Researcher: The site on the co-chaperonin GroES mixes hydrophobic strand residues with charged side chains and exposed backbone, so an antibody must cover a greasy surface while satisfying the polar groups around it.

The target is MRIKPLGDRVVIKRLEAEEKTKSGIVLPGSAKEKPQEAEIVAVGPGGLVDGKEVRMEVKVGDKVLFSKYSGTEVKLDGEEYTILRQNDILAIVE

The starting Fv, numbered sequentially along each chain, is VH: QVQLKESGPGLVAPSQSLSITCTVSGFSLSRHVVHWVRQPPGKGLEWLGVIWLFGYTAYNSALMSRVSISKDNSKSQVFLKMKSLQTDDTAMYYCARRFRGEGFGRYRMDYWGQGTSVTVSS VL: QAVVTQESALTTSPGETVTLTCRSSTGAVTTSNYPNWVQEKPDHLFTGLIGGTSNRFPGVPARFSGSLIGDKAALTITGAQTEDEAIYFCALGNRDGLVFGGGTKLTVL

Folding the sequences together gives this model.
Amino acid sequence: MRIKPLGDRVVIKRLEAEEKTKSGIVLPGSAKEKPQEAEIVAVGPGGLVDGKEVRMEVKVGDKVLFSKYSGTEVKLDGEEYTILRQNDILAIVE
Amino acid sequence: QVQLKESGPGLVAPSQSLSITCTVSGFSLSRHVVHWVRQPPGKGLEWLGVIWLFGYTAYNSALMSRVSISKDNSKSQVFLKMKSLQTDDTAMYYCARRFRGEGFGRYRMDYWGQGTSVTVSS
Amino acid sequence: QAVVTQESALTTSPGETVTLTCRSSTGAVTTSNYPNWVQEKPDHLFTGLIGGTSNRFPGVPARFSGSLIGDKAALTITGAQTEDEAIYFCALGNRDGLVFGGGTKLTVL
Repeated sequence: MRIKPLGDRVVIKRLEAEEKTKSGIVLPGSAKEKPQEAEIVAVGPGGLVDGKEVRMEVKVGDKVLFSKYSGTEVKLDGEEYTILRQNDILAIVE
Repeated sequence: QVQLKESGPGLVAPSQSLSITCTVSGFSLSRHVVHWVRQPPGKGLEWLGVIWLFGYTAYNSALMSRVSISKDNSKSQVFLKMKSLQTDDTAMYYCARRFRGEGFGRYRMDYWGQGTSVTVSS
Repeated sequence: QAVVTQESALTTSPGETVTLTCRSSTGAVTTSNYPNWVQEKPDHLFTGLIGGTSNRFPGVPARFSGSLIGDKAALTITGAQTEDEAIYFCALGNRDGLVFGGGTKLTVL
């Protein structure tokens, strides 16, 4: 199955915390309130959105930060994804 | 156990096209991204491109006019096509799995296939 | 386009520490180049070692570590073993693509 976001929307996959290998320790509760990391898995075409021309600045494969409460969660083929507008992305992580 | 296996034509004439199939097992193409890389004889590695989960592709800019990557998740297969082959396209061709873990950067290839040899010769 | 340069060959002995380096023609190597390291053993056996500058893939021995040293990415093998005799490739990239170095042949005598 393939998903094609419309307009300035992007699809992200949240990065799983248990696959982090750096320090290994995650503080209970507090870790859930900070911005989350995700990977861009699909990018909309941009163009005219809400009366404004939007150029998409993210690419598939970018690692990004987003607010935990942003976007709409969806499940596709047993995997969880989030659909956001580009403006809901806080940063690209380099 | 994670495995990738490349299968290609072996010998190709100049100006012809190349098709290589990467068959994967032990993981799902709906959850893992796959890269293509080649190694010319006696030389280093050259990244060819990547196919992302939902079929988006990115290619080596020097080769992008000639390279196409596609996949069929239900068959566990990734396909590499190259057109207008020349003798300097002679190489071992590999597919490699992108590791899913965070913090490993954009390009992270943990498991590689055994490779398939392609010779471009008259 | 970027050229990624590695030592062509290095020799070490079992138990010694050896450092392989990886340099970019376009400037200092940073985390934004996504340095990663791949090992090639005989008969084209490729295995990923390090991604994201310093993170070891699962199953990679702890003696392998990745870092940035000065303007270069580095792979350090602390307490080299005879089985570490191999060719080591680094790769540096950006959001658009990836370039491999020429590889370093490590001999462990």

Modeller: All structures and binding effects here are computed from modelled interfaces, not measured. Initially, heavy Trp52, Phe54 and Tyr56 cover the hydrophobic patch, while arginines from both antibody chains pair with target carboxylates.

Researcher: What is predicted for binding with heavy Phe104→Gln/light Tyr34→Arg?

Modeller: Decline, and a large one. Heavy Phe104 has no steady contact, and light Tyr34 only grazes target Val93 and Glu94. The variant has no reliable pose, and those sparse contacts don't explain why.

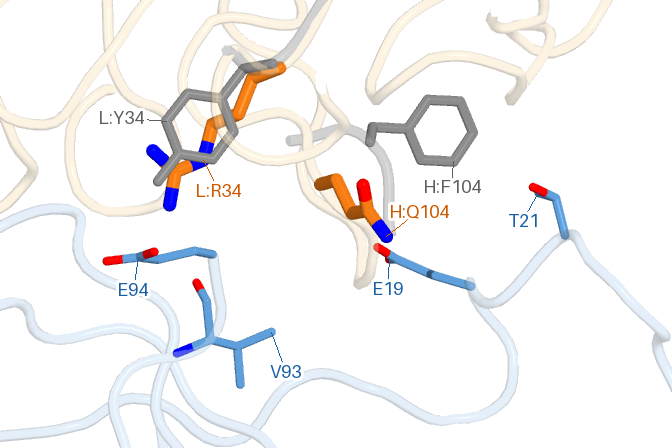
Heavy Phe104→Gln/light Tyr34→Arg overlaid on the earlier pose near target Val93 and Glu94, with old side chains gray, new ones orange and target residues blue. Here and below, any dashes link polar atoms that lie close in one sampled model; the text goes by what most predictions agree on, which may be fewer bonds.

Researcher: Does heavy Phe104→Ile/Arg108→Lys bring stronger predicted binding?

Modeller: No, it roughly matches the starting design, which stays the incumbent. Heavy Ile104 reaches target Leu15, but heavy Glu102 leaves it, and Lys108 loses the arginine's faint touch on target Glu39. These changes may cancel.

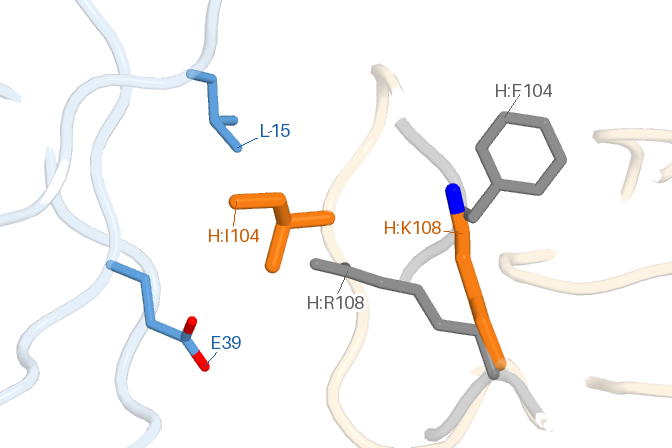
Heavy Phe104→Ile/Arg108→Lys with target Leu15 and Glu39.

Researcher: Assume heavy Leu53→Val/Gly101→Arg. Is binding predicted to drop?

Modeller: No, it is predicted to rise, and this becomes the incumbent. Heavy Leu53 brushes target Val41 and Tyr81, valine only Tyr81, and neither residue at heavy 101 makes steady contact. Light Arg95 gains a backbone hydrogen bond to target Lys59 and packing against Ile92, while heavy Phe54 and Arg106 lose some contacts. The benefit may be indirect, through loop shape.

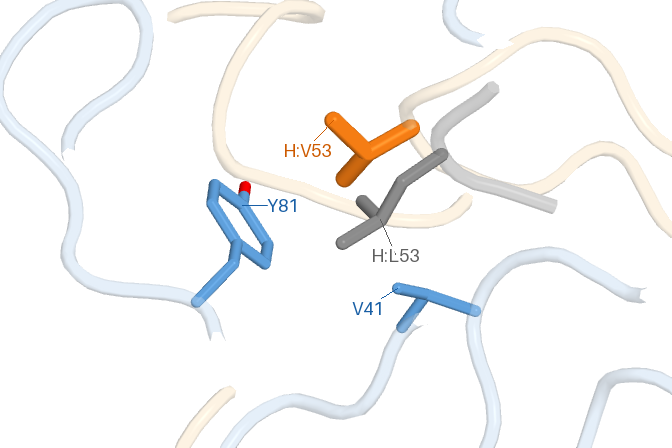
Heavy Leu53→Val with target Val41 and Tyr81.

Researcher: Does heavy Val53→Pro/Phe54→Pro outperform the incumbent?

Modeller: No, it is predicted to underperform badly, with no dependable pose. Heavy Val53 contributes little contact, but Phe54 nestles among target Ile3, Val41, Leu76 and Tyr81. Consecutive prolines remove that ring and probably distort the loop.

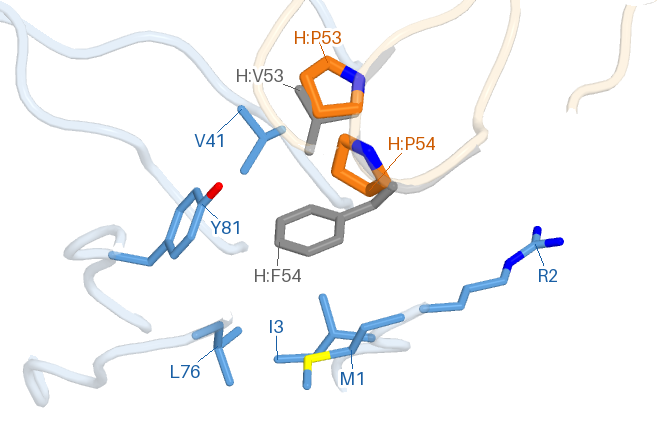
Heavy Val53→Pro/Phe54→Pro overlaid on the earlier pose near target Ile3, Val41, Leu76 and Tyr81.

Researcher: Your forecast for heavy Tyr56→Gln/Ala58→Leu?

Modeller: Improvement in predicted binding, so both mutations are carried forward. Heavy Gln56 keeps tyrosine's packing against target Ala42 and Val60, adds packing against Val43 and hydrogen-bonds to its backbone. Heavy Trp52 now reaches target Val41, perhaps because the slimmer neighbour leaves room. Neither residue at heavy 58 makes steady contact, though an indirect contribution remains possible.

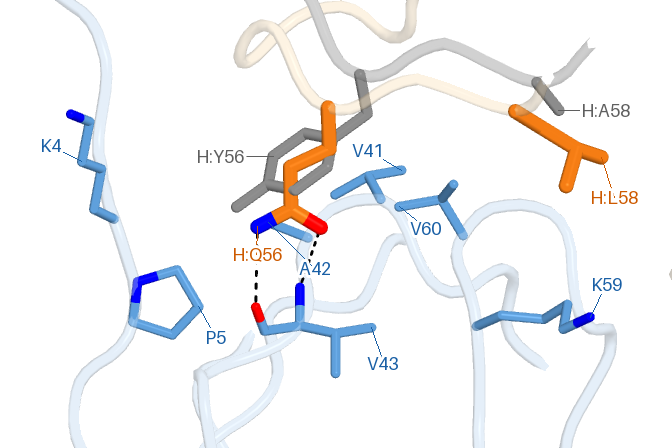
Heavy Tyr56→Gln/Ala58→Leu with target Ala42, Val43 and Val60.

Researcher: Would heavy Gln56→Tyr/Arg98→Lys strengthen binding?

Modeller: No, predicted binding weakens sharply. Heavy Lys98 preserves the salt bridge to target Glu39. Tyr56 also hydrogen-bonds to the target's Val43 backbone, so that bond alone cannot distinguish glutamine. What disappears is the packing against Val43, heavy Trp52's contact with target Val41, and heavy Arg31's bond to the target's Asp77 backbone.

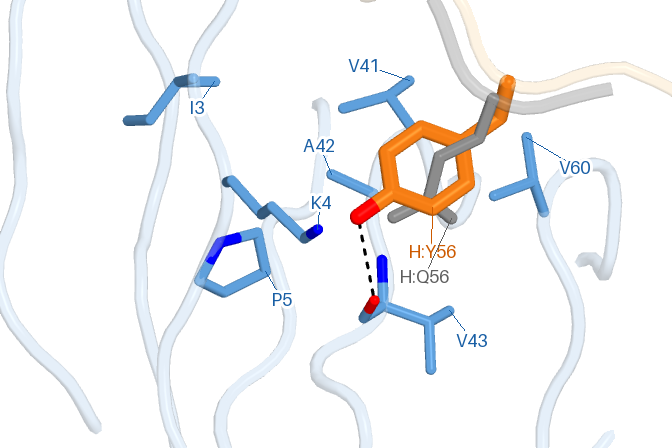
Heavy Gln56→Tyr with target Ala42, Val43 and Val60.

Researcher: Suppose heavy Phe54→Glu/Arg100→Trp. Should binding fall?

Modeller: Yes, it is predicted to fall steeply, and no pose is convincing. Glutamate would put a charge into the hydrophobic pocket that heavy Phe54 fills, and tryptophan cannot replace heavy Arg100's salt bridge to target Glu79. Either could be costly.

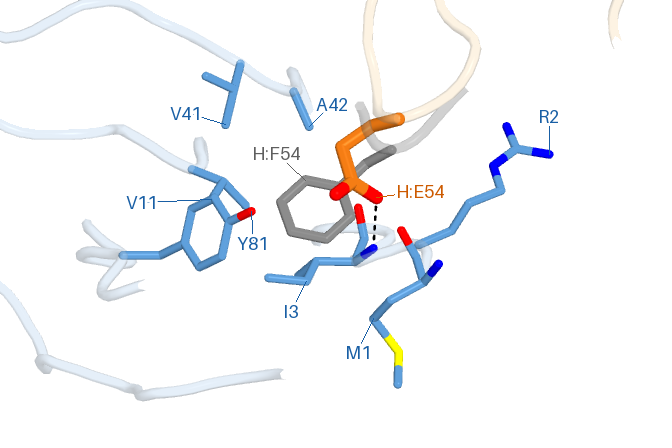
Heavy Phe54→Glu with target Ile3, Val11, Val41 and Tyr81.

Researcher: Does heavy Phe54→Trp/Arg100→His beat the incumbent?

Modeller: No, it trails far behind in predicted binding. Heavy Trp54 still occupies the pocket but loses target Ala42 and Arg2, including the backbone hydrogen bond. Heavy His100 gives up the bridge to target Glu79. An oversized ring and a lost charge are both plausible causes.

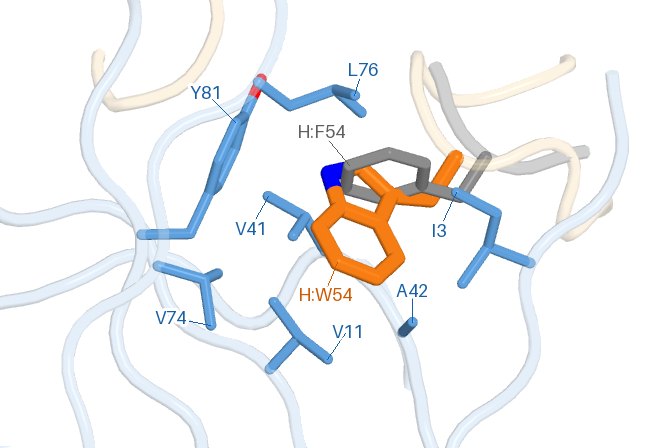
Heavy Phe54→Trp with target Ile3, Val41, Leu76 and Tyr81.

Researcher: Which word sums up heavy Gln56→Asn/light Arg95→Asp?

Modeller: Decline: predicted binding is far weaker, with no trustworthy pose. Asparagine may be too short to reach target Val43. Light Arg95 pairs with target Asp62 and bonds to the Glu57 backbone, and aspartate would presumably repel Asp62 instead.

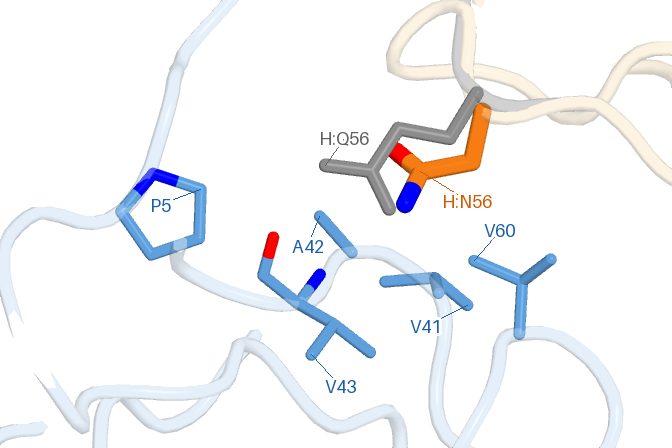
Heavy Gln56→Asn overlaid on the earlier pose near target Ala42, Val43 and Val60.

Researcher: Does heavy Gln56→Tyr/Glu102→Ala give tighter binding?

Modeller: No, binding is predicted to weaken. Heavy Ala102 touches target Leu15 as glutamate does. With Tyr56, the packing against target Val43 and heavy Trp52's contact with target Val41 vanish again, and heavy Phe54 loses packing against target Arg2. The repetition suggests glutamine fits better, although neither reversion comes alone.

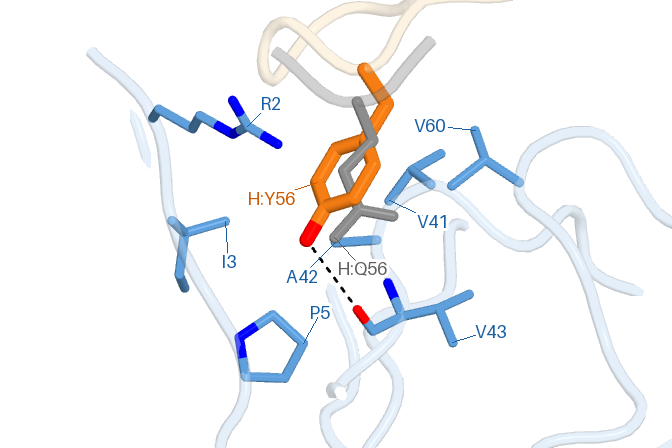
Heavy Gln56→Tyr with target Val41, Ala42, Val43 and Val60.

Researcher: With heavy Gly55→Ser/light Ser32→Leu, is a drop expected?

Modeller: No, predicted binding stays about level, and the incumbent stands. Light Leu32 trades a hydrogen bond to the target's Glu94 backbone for packing against that residue. Heavy Ser55 loses glycine's glancing contact with target Arg2, while heavy Leu58 reaches target Val60. These look like even exchanges.

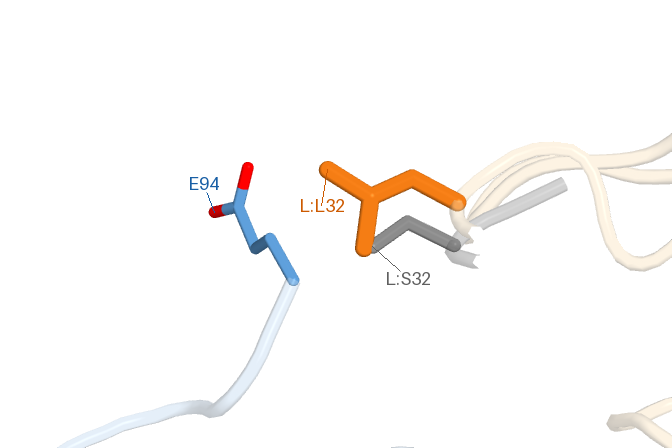
Light Ser32→Leu with target Glu94.

Researcher: Does heavy Phe54→Val/light Arg95→Asn do better than the incumbent?

Modeller: No, it is predicted to do far worse, with no settled pose. Valine is hydrophobic but probably too small for heavy Phe54's pocket, and neutral asparagine forfeits light Arg95's salt bridge to target Asp62.

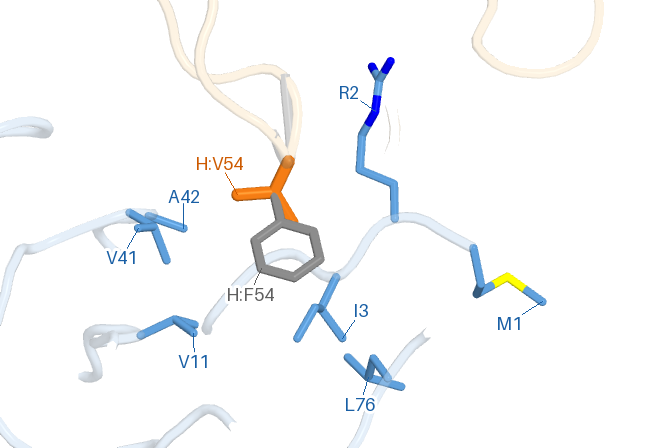
Heavy Phe54→Val overlaid on the earlier pose near target Ile3, Val11, Val41 and Leu76.

Researcher: What effect has heavy Trp52→Tyr/Glu102→Phe?

Modeller: Negligible for predicted binding, so neither is kept. Heavy Tyr52 holds target Val60 and Gly61 but loses Val41. Heavy Phe102 extends from target Leu15 to Glu39 and Lys63, and heavy Ser30 gains a hydrogen bond to target Asp77, possibly compensating.

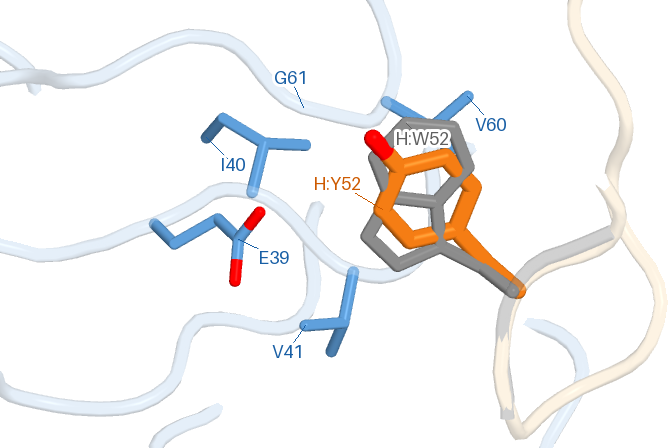
Heavy Trp52→Tyr with target Val41, Val60 and Gly61.

Researcher: Does heavy Arg31→Ser/Gln56→Ala lead to stronger binding?

Modeller: No, to much weaker predicted binding. Heavy Ser31 still touches target Glu79 but loses the salt bridge and the bond to Asp77's backbone. Heavy Ala56 retains only target Val60, and heavy Trp52 exchanges target Val41 for a hydrogen bond to Glu39. Both new side chains seem too short.

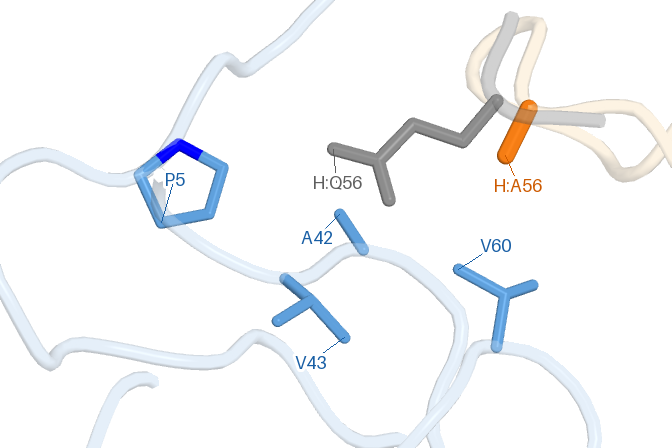
Heavy Gln56→Ala with target Ala42, Val43 and Val60.

Researcher: Assume heavy Phe54→Tyr/light Ser32→Asn. Would binding suffer?

Modeller: Yes, a large drop is predicted. Light Asn32 keeps the bond to the target's Glu94 backbone and adds packing. Heavy Tyr54 gains target Met1 but loses Val11, Leu76 and the backbone bond to Arg2. I suspect the hydroxyl suits this pocket poorly, though it isn't tested alone.

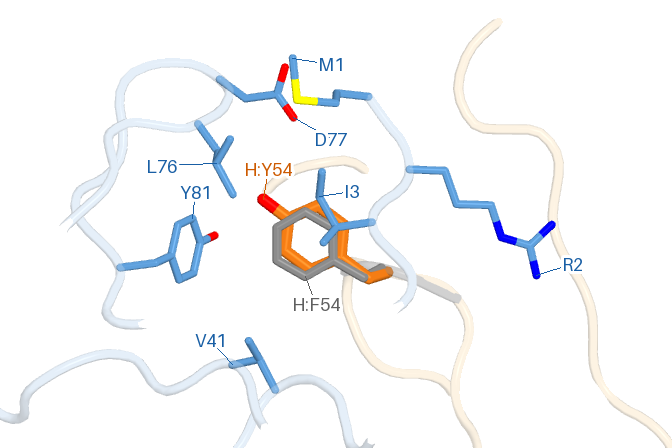
Heavy Phe54→Tyr with target Met1, Arg2, Ile3 and Leu76.

Researcher: Does heavy Arg31→Lys/Gln56→Met outperform the incumbent?

Modeller: No, it is predicted to underperform by far. Heavy Lys31 pairs with target Glu16, abandoning Glu79 and Asp77, so keeping the charge doesn't preserve the contacts. Heavy Met56 lies against target Val41 and Val60 but lacks the amide that bonds to Val43.

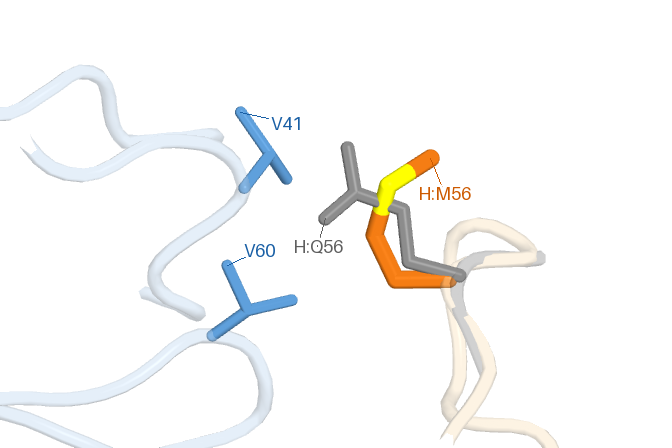
Heavy Gln56→Met with target Val41 and Val60.

Researcher: Which design comes out best?

Modeller: The one carrying heavy Leu53→Val/Tyr56→Gln/Ala58→Leu/Gly101→Arg. It is predicted to bind far better than the start, with moderate confidence in its interface.

Its sequence is VH: QVQLKESGPGLVAPSQSLSITCTVSGFSLSRHVVHWVRQPPGKGLEWLGVIWVFGQTLYNSALMSRVSISKDNSKSQVFLKMKSLQTDDTAMYYCARRFRREGFGRYRMDYWGQGTSVTVSS VL: QAVVTQESALTTSPGETVTLTCRSSTGAVTTSNYPNWVQEKPDHLFTGLIGGTSNRFPGVPARFSGSLIGDKAALTITGAQTEDEAIYFCALGNRDGLVFGGGTKLTVL

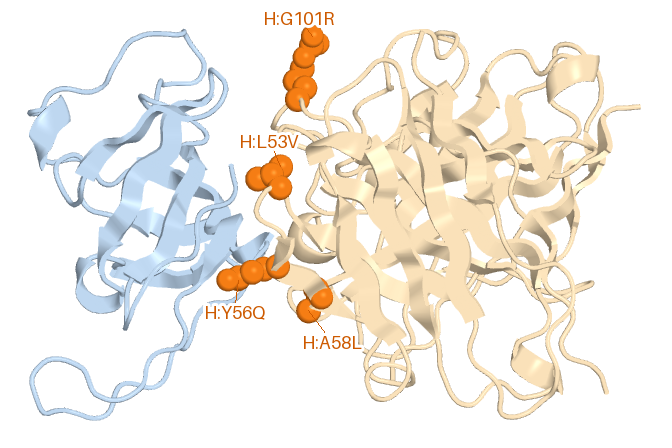
The final complex, with the target pale blue, the binder pale orange and the mutated side chains as orange spheres.

Researcher: So what does this target want from a binder?

Modeller: Since mutations come in pairs, single-position preferences are inferences. The predictions favor phenylalanine at heavy 54, among target Ile3, Val11, Val41, Leu76 and Tyr81. Beside it they favor glutamine at heavy 56, packing against and hydrogen-bonding to target Val43, and an aromatic at heavy 52 over target Val60 and Gly61.

Around that core they favor arginines facing carboxylates: heavy 31 and 100 at target Glu79, heavy 98 at Glu39, and heavy 106 and light 95 at Asp62. Light Asp96 complements target Lys59. Heavy 102 and light 32 appear more tolerant.

They argue against resizing the ring at heavy 54 or making it polar, putting consecutive prolines in that loop, shortening heavy 56 or removing its amide, and giving up the arginines' salt bridges.